Q: The target is an AraC family transcriptional regulator from Burkholderiaceae: MARAFLTHQQIFDQSVEHLLSQGGASLLPRGGGAYRGRCGGCPVGALVRPNDYRTSMEGVPVRFVIAEAVRIPGYMDAGVAALKRALLRARINIYSRETIELLSCLQNVHDVFGIWEWNDRLRSIARQFGLSTHSLMRAA

The starting design is a 78-residue minibinder: SKKEKLKAAIRAIYDALIEQVDASDLSDEKKEKLKKEGKRFLDGFLERIDNEPGFDFDQKVFLFIDAFNNIFNEYKKQ

Folding the sequences together gives this model.
């Protein structure tokens, strides 16, 4: 029996809880956000089961899971394949463009924005995707 | 330096992205709000480059563009 995919609300809430608990970006030694680093990971990394994590995923933006949306460099093929598999096993509908867009927005909060901007960015994502911000209220 | 080259590239890319905002069919009010938010994003991004021990040049360029476009898409959906 196939398990149901996570809803966008579940994805958002888990990402918020992860980011606020971690309290800072997790970066690779050579820069850039990590799926699994020394101090935690990005919210997409937090959704991936530990046994499904592969180091080839590092440096691969989650947006690359949408083949039609982005031309993928060949050296990233293994990382994209690992990421697709890991996300499917985590009950993420990788065939939904809107779901991958949500994940990309959440990953960018961690990877691109400073911690002082995270609350505002997460509220903006919630508005864009029609999601409840209840999980942000508990962290306040 | 590598940091200064990256910051110069990011500023040039920002200018090109603002030209796209100006050419869009967003209302003047939305364009002004987007430019204000985009400027805050640019300034924070440049500051973090200064404070990072290292970076991949091409990855930073991609992430800036991708994140700016995510912001742009928020205003297009309003």
């Amino acid at each position: 029996m196939a398990r149901a995919f996570l809803t966008h609300q579940q994805i958002f809430d888990q990402s918020v809880e992860h980011l606020l608990s971690q309290g800072g970006a997790s970066l690779l030694p050579r820069g850039g956000g990590a799926y699994r680093g020394r101090c935690g990971g990005c919210p997409v990394g937090a959704l991936v089961r530990p046994n499904d994590y592969r180091t080839s995923m590092e440096g691969v933006p989650v947006r690359f899971v949408i083949a039609e949306a982005v031309r993928i460099p060949g050296y990233m093929d293994a990382g994209v394949a690992a990421l697709k598999r890991a996300l499917l096993r985590a009950r993420i509908n990788i065939y939904s463009r809107e779901t991958i867009e949500l994940l990309s927005c959440l990953q960018n909060v961690h990877d691109v924005f400073g911690i002082w901007e995270w609350n505002d960015r997460l509220r903006s994502i919630a508005r864009q995707f029609g999601l409840s911000t209840h999980s942000l209220m508990r962290a306040a | 330096s590598k940091k200064e080259k990256l910051k110069a590239a990011i500023r040039a890319i920002y200018d090109a992205l603002i030209e796209q905002v100006d050419a869009s069919d967003l209302s003047d009010e939305k364009k002004e709000k987007l430019k204000k938010e985009g400027k805050r994003f640019l300034d924070g991004f440049l500051e973090r480059i200064d404070n990072e021990p290292g970076f991949d040049f091409d990855q930073k360029v991609f992430l800036f563009i991708d994140a700016f476009n995510n912001i742009f898409n928020e205003y297009k959906k309003q």

How does it sit?

A: Helices 2 and 3 face the target. Binder Phe41, Phe45, Leu63, Ala67 and Ile71 gather around target Val112 and Phe113, while binder Phe62 rests against target Pro61 and Phe64. Salt bridges and hydrogen bonds surround these patches. All structures and outcomes here are computed expectations, not measurements, and real binding may differ.

Q: With that design as the reference, does E74N make it bind more tightly or more loosely?

A: Neither; it is predicted to bind about as well. Glu74, on binder helix 3, forms a salt bridge with target Arg121 and touches Ser124 and Gln128. Asparagine keeps only a hydrogen bond to Ser124, suggesting that the bridge adds little. The reference stays.

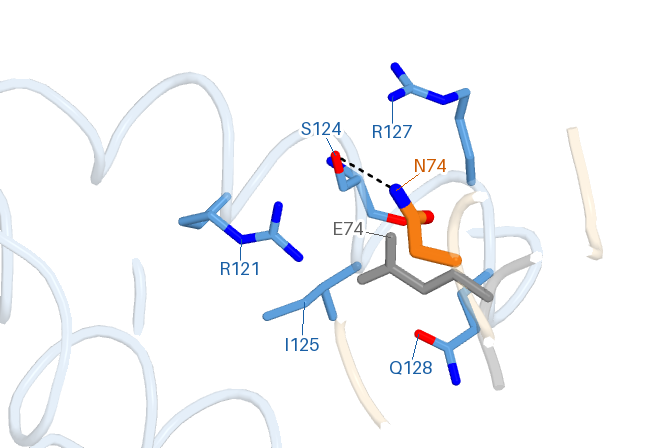
E74N near target Arg121, Ser124 and Gln128, with the old side chain gray, the new one orange and target residues blue. Only one of the repeated predictions is pictured each time, with dashes for its possible hydrogen bonds; the discussion ignores those that don't recur across predictions.

Q: Gain, loss or no change from K39Q, P53E and Q59L?

A: A predicted gain, making this the reference. On binder helix 3, Gln59 only grazes the target's loop glycines, whereas Leu59 settles against target Pro61. Binder Glu53, in the loop, brushes target Pro29, and position 39 makes no lasting contact. The hydrophobic packing may explain the gain, but no swap is tested alone.

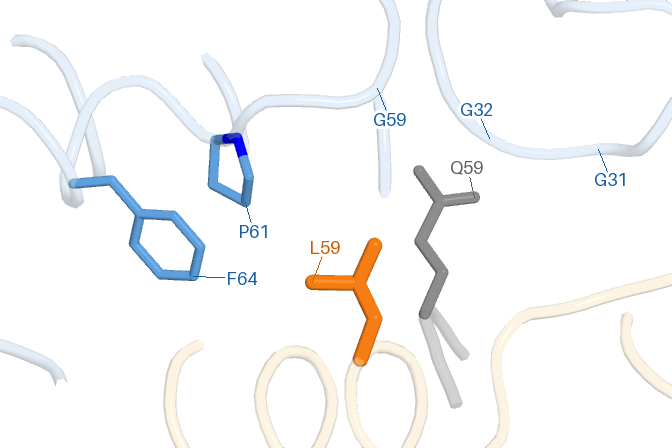
Q59L near target Gly31, Gly32, Pro61 and Phe64.

Q: L63Q: good or bad for binding?

A: Good; modelled affinity rises, and the swap stays. Leu63 on binder helix 3 now only skims the target, while glutamine lies against target Val112. Binder Arg48 and Phe55 also recover contacts lost in the previous round. A flexible, polar side chain may fit this edge of the patch better.

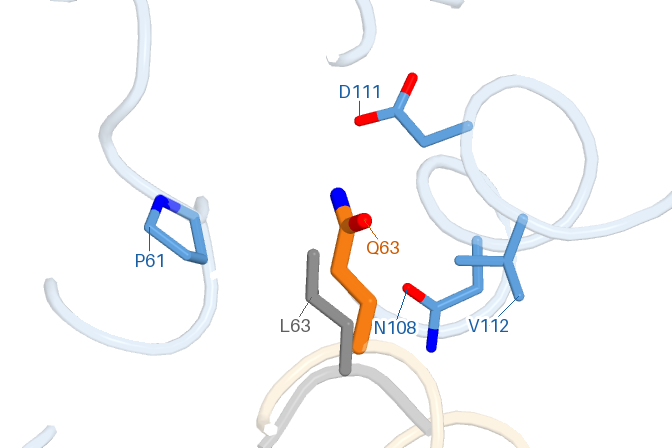
L63Q near target Pro61, Asn108, Asp111 and Val112.

Q: Would the binder bind better or worse after R48N?

A: Worse, by prediction, so arginine stays. From binder helix 2, Arg48 hydrogen-bonds to the backbone of target Val112, lies along Phe113 and Gly114, and pairs with Glu117. Asparagine, shorter and uncharged, hardly reaches Val112.

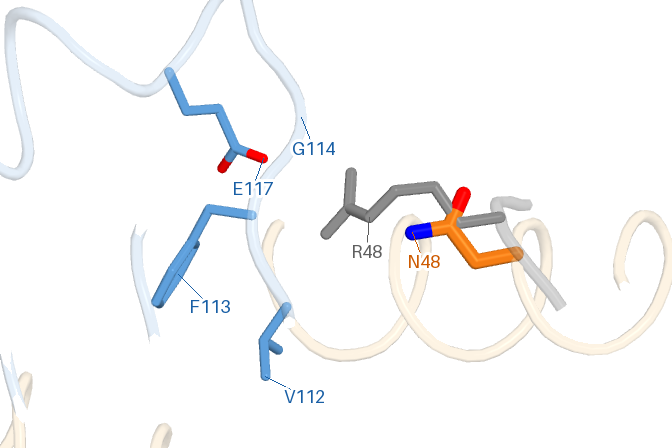
R48N near target Val112, Phe113, Gly114 and Glu117.

Q: Is binding tighter or looser with R48N, L59E and F62N together?

A: Far looser than the reference, the prediction says, and no reliable pose emerges. Besides shortening binder Arg48, this replaces both hydrophobic side chains covering target Pro61 with polar ones, which probably compounds the damage.

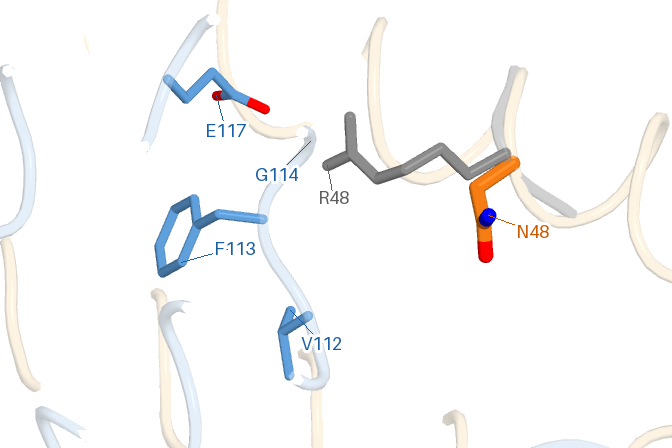
R48N overlaid on the earlier pose, near target Val112, Phe113 and Glu117.

Q: Gain or loss from F41I, G54Q and Q63W?

A: A large computed loss. Binder Ile41 still meets target Val112 and Phe113, and loop position 54 remains peripheral. Binder Trp63, however, trades target Val112 for Pro61 and Gln107. The pose shifts, and despite new contacts elsewhere, binder Arg48 loses its backbone bond and salt bridge. Tryptophan's bulk is a plausible but unproven cause.

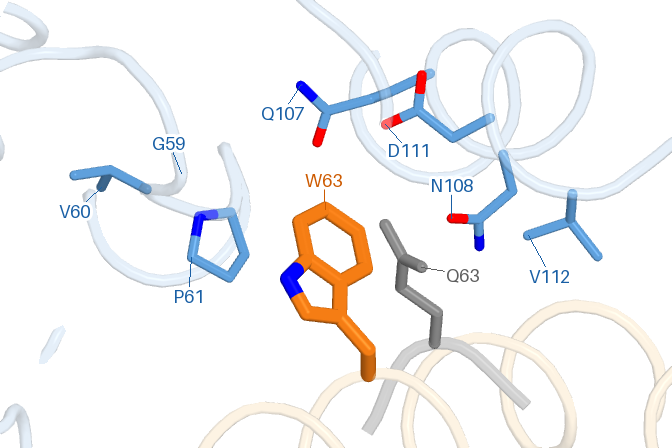
Q63W near target Pro61, Gln107 and Val112.

Q: E74N again, on the current reference: good idea or bad?

A: Good this time; expected affinity rises, and Asn74 is kept. Here binder Glu74 pairs with target Arg121 and Arg127 and bonds to Ser124. Asparagine gives up both bridges and bonds to Ser124's backbone. Those contacts don't readily explain the gain, but a swap's effect evidently can depend on the rest of the binder.

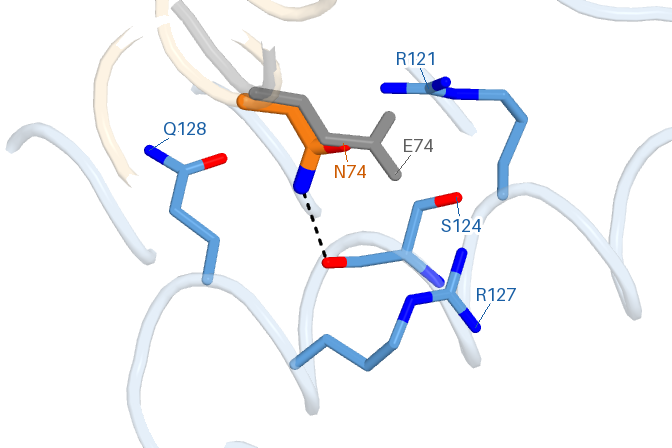
E74N near target Arg121, Ser124, Arg127 and Gln128.

Q: Better or worse after R48D, Q63L and N70F?

A: Much worse in the model, with no dependable pose to inspect. Aspartate would bring a negative charge toward target Glu117, leucine undoes an earlier gain, and phenylalanine cannot make the hydrogen bond from binder Asn70 to target Asn108. Any of these could contribute.

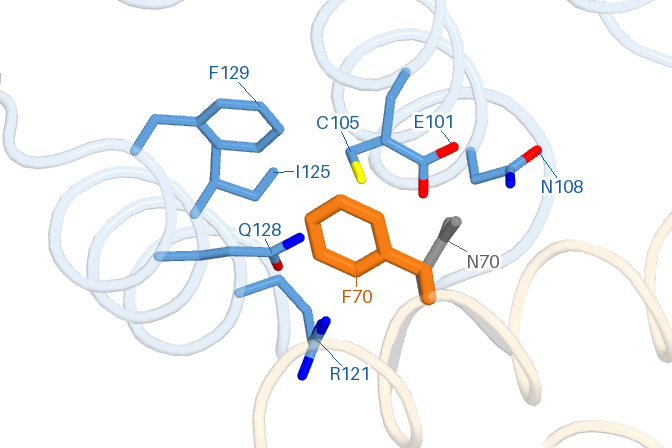
N70F overlaid on the earlier pose, near target Glu101, Cys105 and Asn108.

Q: Do L59F, Q63E and N74E tighten or loosen binding?

A: They are predicted to loosen it greatly, leaving the binder's placement uncertain. In the reference, these helix 3 positions meet target Pro61, Val112 and Ser124, respectively. Binder Glu63 might be repelled by nearby target Asp111, and N74E reverses a favorable swap, but the effects can't be separated.

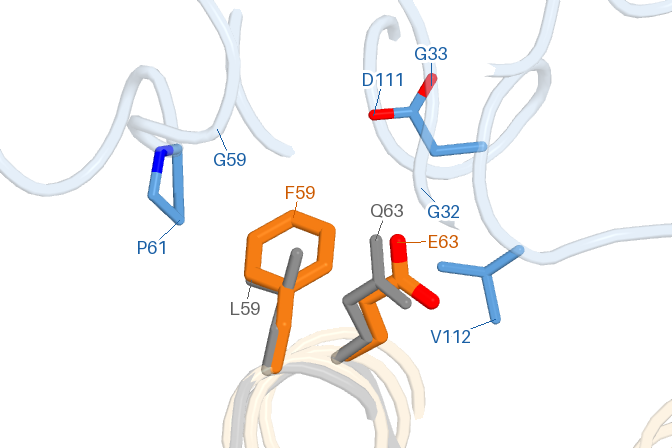
Q63E and L59F overlaid on the earlier pose, near target Pro61, Asp111 and Val112.

Q: Gain, loss or no change from Q63L, A67R and N70D?

A: A steep predicted loss, without a trustworthy pose. Ala67 on binder helix 3 nestles against target Asn108, Val112 and Phe113, where arginine probably lacks room. The other swaps remove the favored binder Gln63 and put a charge beside target Cys105.

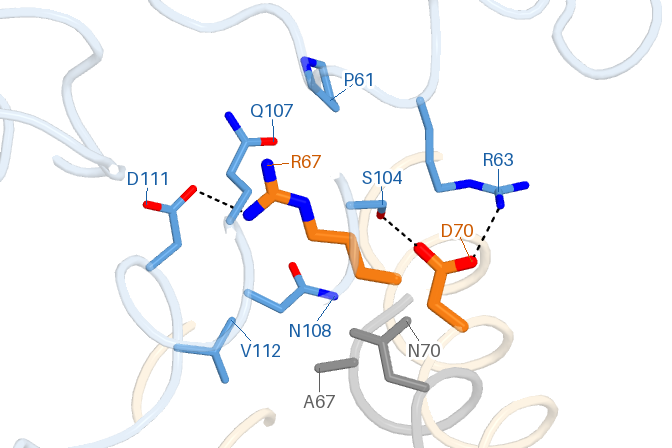
N70D and A67R near target Arg63, Ser104, Asn108 and Val112.

Q: A67W alone: good or bad?

A: Bad; computed binding drops sharply, and no convincing pose remains. Alanine's methyl group already touches target Asn108, Val112 and Phe113, so a large ring would likely hold helix 3 off that surface.

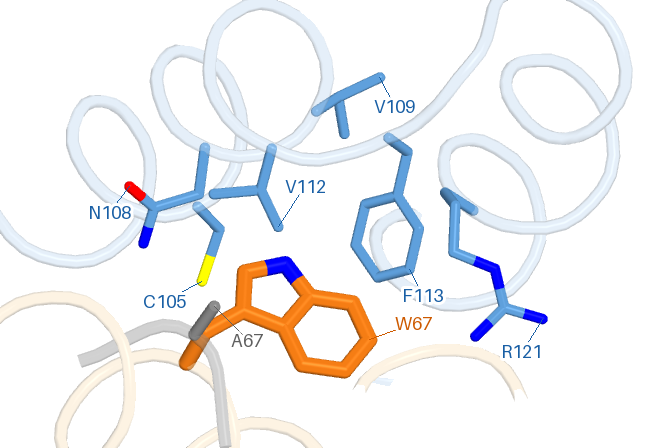
A67W near target Asn108, Val109, Val112 and Phe113.

Q: Would it bind better or worse with Q63W, I71L and N74Y?

A: Far worse, according to the model, which cannot place it reliably. Large aromatics replace the binder amides facing target Val112 and Ser124, while leucine changes the shape presented to target Phe113. Crowding is one possible reason.

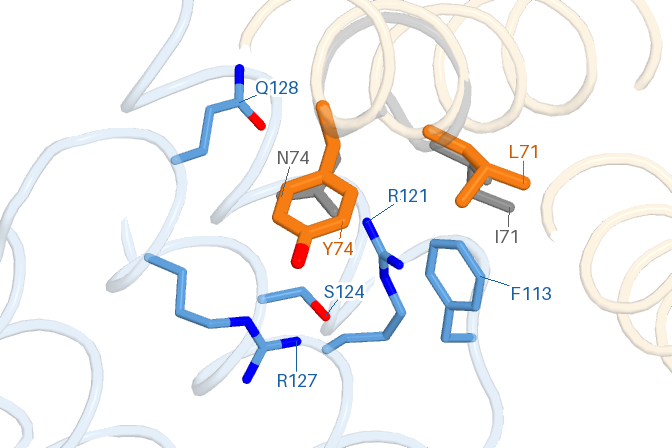
N74Y and I71L overlaid on the earlier pose, near target Phe113, Arg121 and Ser124.

Q: Tighter or looser with E37R, F45S and D56S?

A: Much looser is the prediction, so the reference still stands. On binder helix 2, Arg37 turns a salt bridge with target Arg121 into a meeting of like charges, and Ser45 loses phenylalanine's hold on target Val112. Binder loop position 56 gives up only a faint touch on target Arg30. Repulsion and lost packing seem the likelier causes.

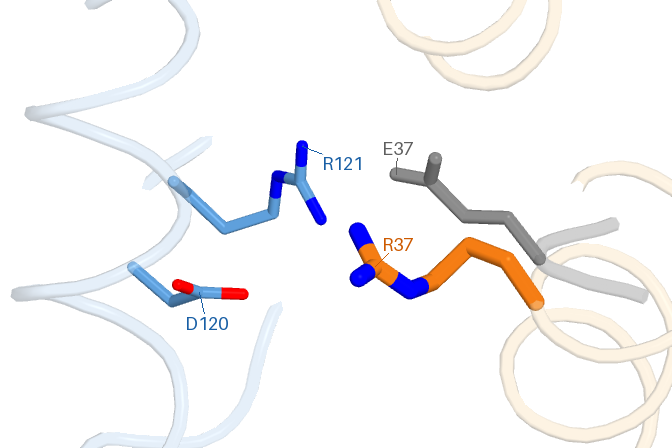
E37R near target Asp120 and Arg121.

Q: Gain or loss from E52M and K60R?

A: A modelled gain, and both carry forward. Neither old side chain has a steady target partner. Now Met52 in the binder's loop lies against target Gly31, and Arg60 on helix 3 hydrogen-bonds to the backbone of target Arg30 and Gly31. Glycine leaves the backbone accessible, which may suit arginine's hydrogen-bond donors. Meanwhile, binder Arg48 loses its salt bridge and moves its backbone bond to target Phe113.

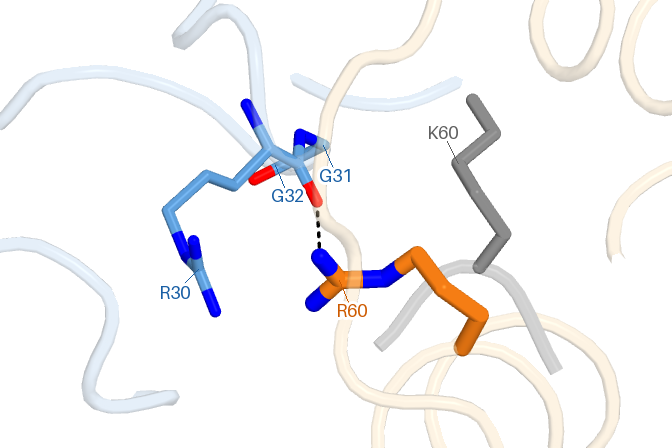
K60R near target Arg30, Gly31 and Gly32.

Q: F55D: good idea or bad?

A: Bad; predicted binding drops. Phe55 in the binder's loop leans on target Arg30, whereas aspartate scarcely reaches it despite the opposite charge. Neighboring binder Gly54 and Asp56 lose hydrogen bonds too, so the ring may also help position the loop.

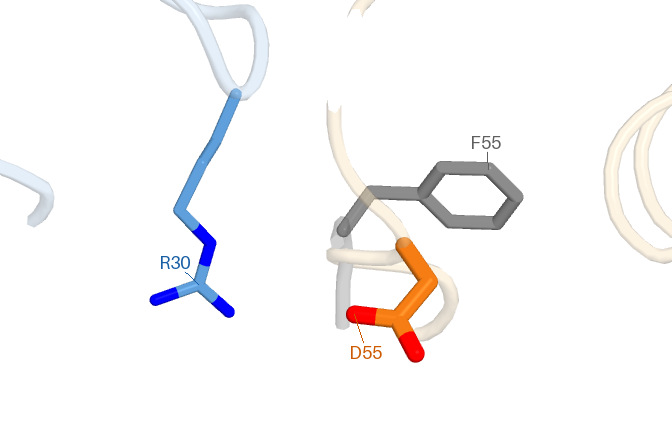
F55D near target Arg30.

Q: Better or worse after L59F and R60Q?

A: Worse, as computed, so neither is kept. Binder Leu59 by now touches target Pro61, Phe64 and Met76; phenylalanine meets Gly32 and Pro61 instead. Binder Gln60 loses arginine's bonds to the target loop, and binder Met52 and Glu53 let go there too. Both swaps may cost something.

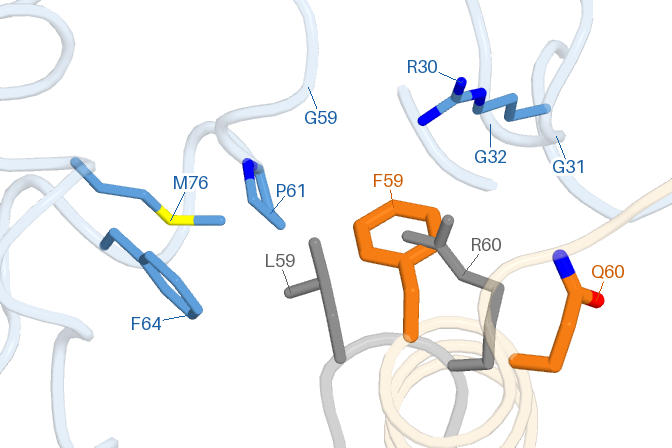
L59F and R60Q near target Arg30, Gly31, Pro61, Phe64 and Met76.

Q: Does it bind more tightly or more loosely with E37D and I49V?

A: More tightly than the reference, by prediction, and both stay. On binder helix 2, Asp37 keeps the bridge to target Arg121, though near the like-charged Glu117, and position 49 has no steady contact either way. Binder Arg40 now pairs with target Glu117, and binder Asn74 bonds to target Gln128. The benefit may be indirect and can't be assigned to either swap.

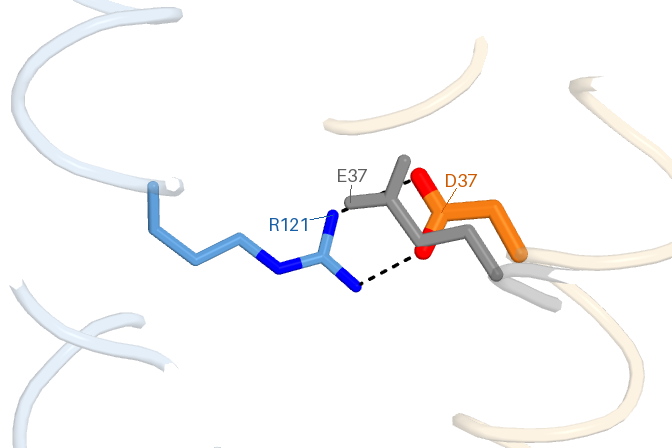
E37D near target Arg121.

Q: Which design comes out best overall?

A: The one carrying E37D, K39Q, I49V, E52M, P53E, Q59L, K60R, L63Q and E74N. It has a confidently modelled interface and is predicted to bind far better than the start: SKKEKLKAAIRAIYDALIEQVDASDLSDEKKEKLKKDGQRFLDGFLERVDNMEGFDFDLRVFQFIDAFNNIFNNYKKQ

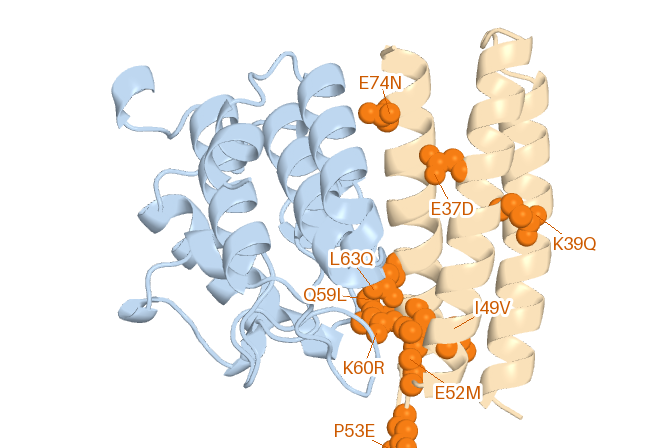
The whole final complex, with the target pale blue, the binder pale orange and side chains that differ from the start as orange spheres.

Q: What does this target want from a binder?

A: The predictions favor hydrophobic cover on two patches: binder Phe41, Phe45 and Ile71 around target Val112 and Phe113, and binder Leu59 and Phe62 over target Pro61 and Phe64. Between them, the binder does best with a tiny Ala67 and a flexible, neutral Gln63.

Around the rim, they favor binder Arg48, Arg60 and Asn74 bonding to target backbone, an acid at binder position 37 facing target Arg121, and binder Met52 and Phe55 against the target's Arg30 and Gly31. Binder Asp66 and Asn70 bond to target Ser104 and Asn108, though neither is tested alone.

The clearest things to avoid in the binder are bulk at 67, a short replacement for Arg48 and an acid in place of Phe55. Tryptophan at 63, positive charge at 37 and polar residues at 45, 59 or 62 also look unfavorable, but that evidence comes only from combined swaps.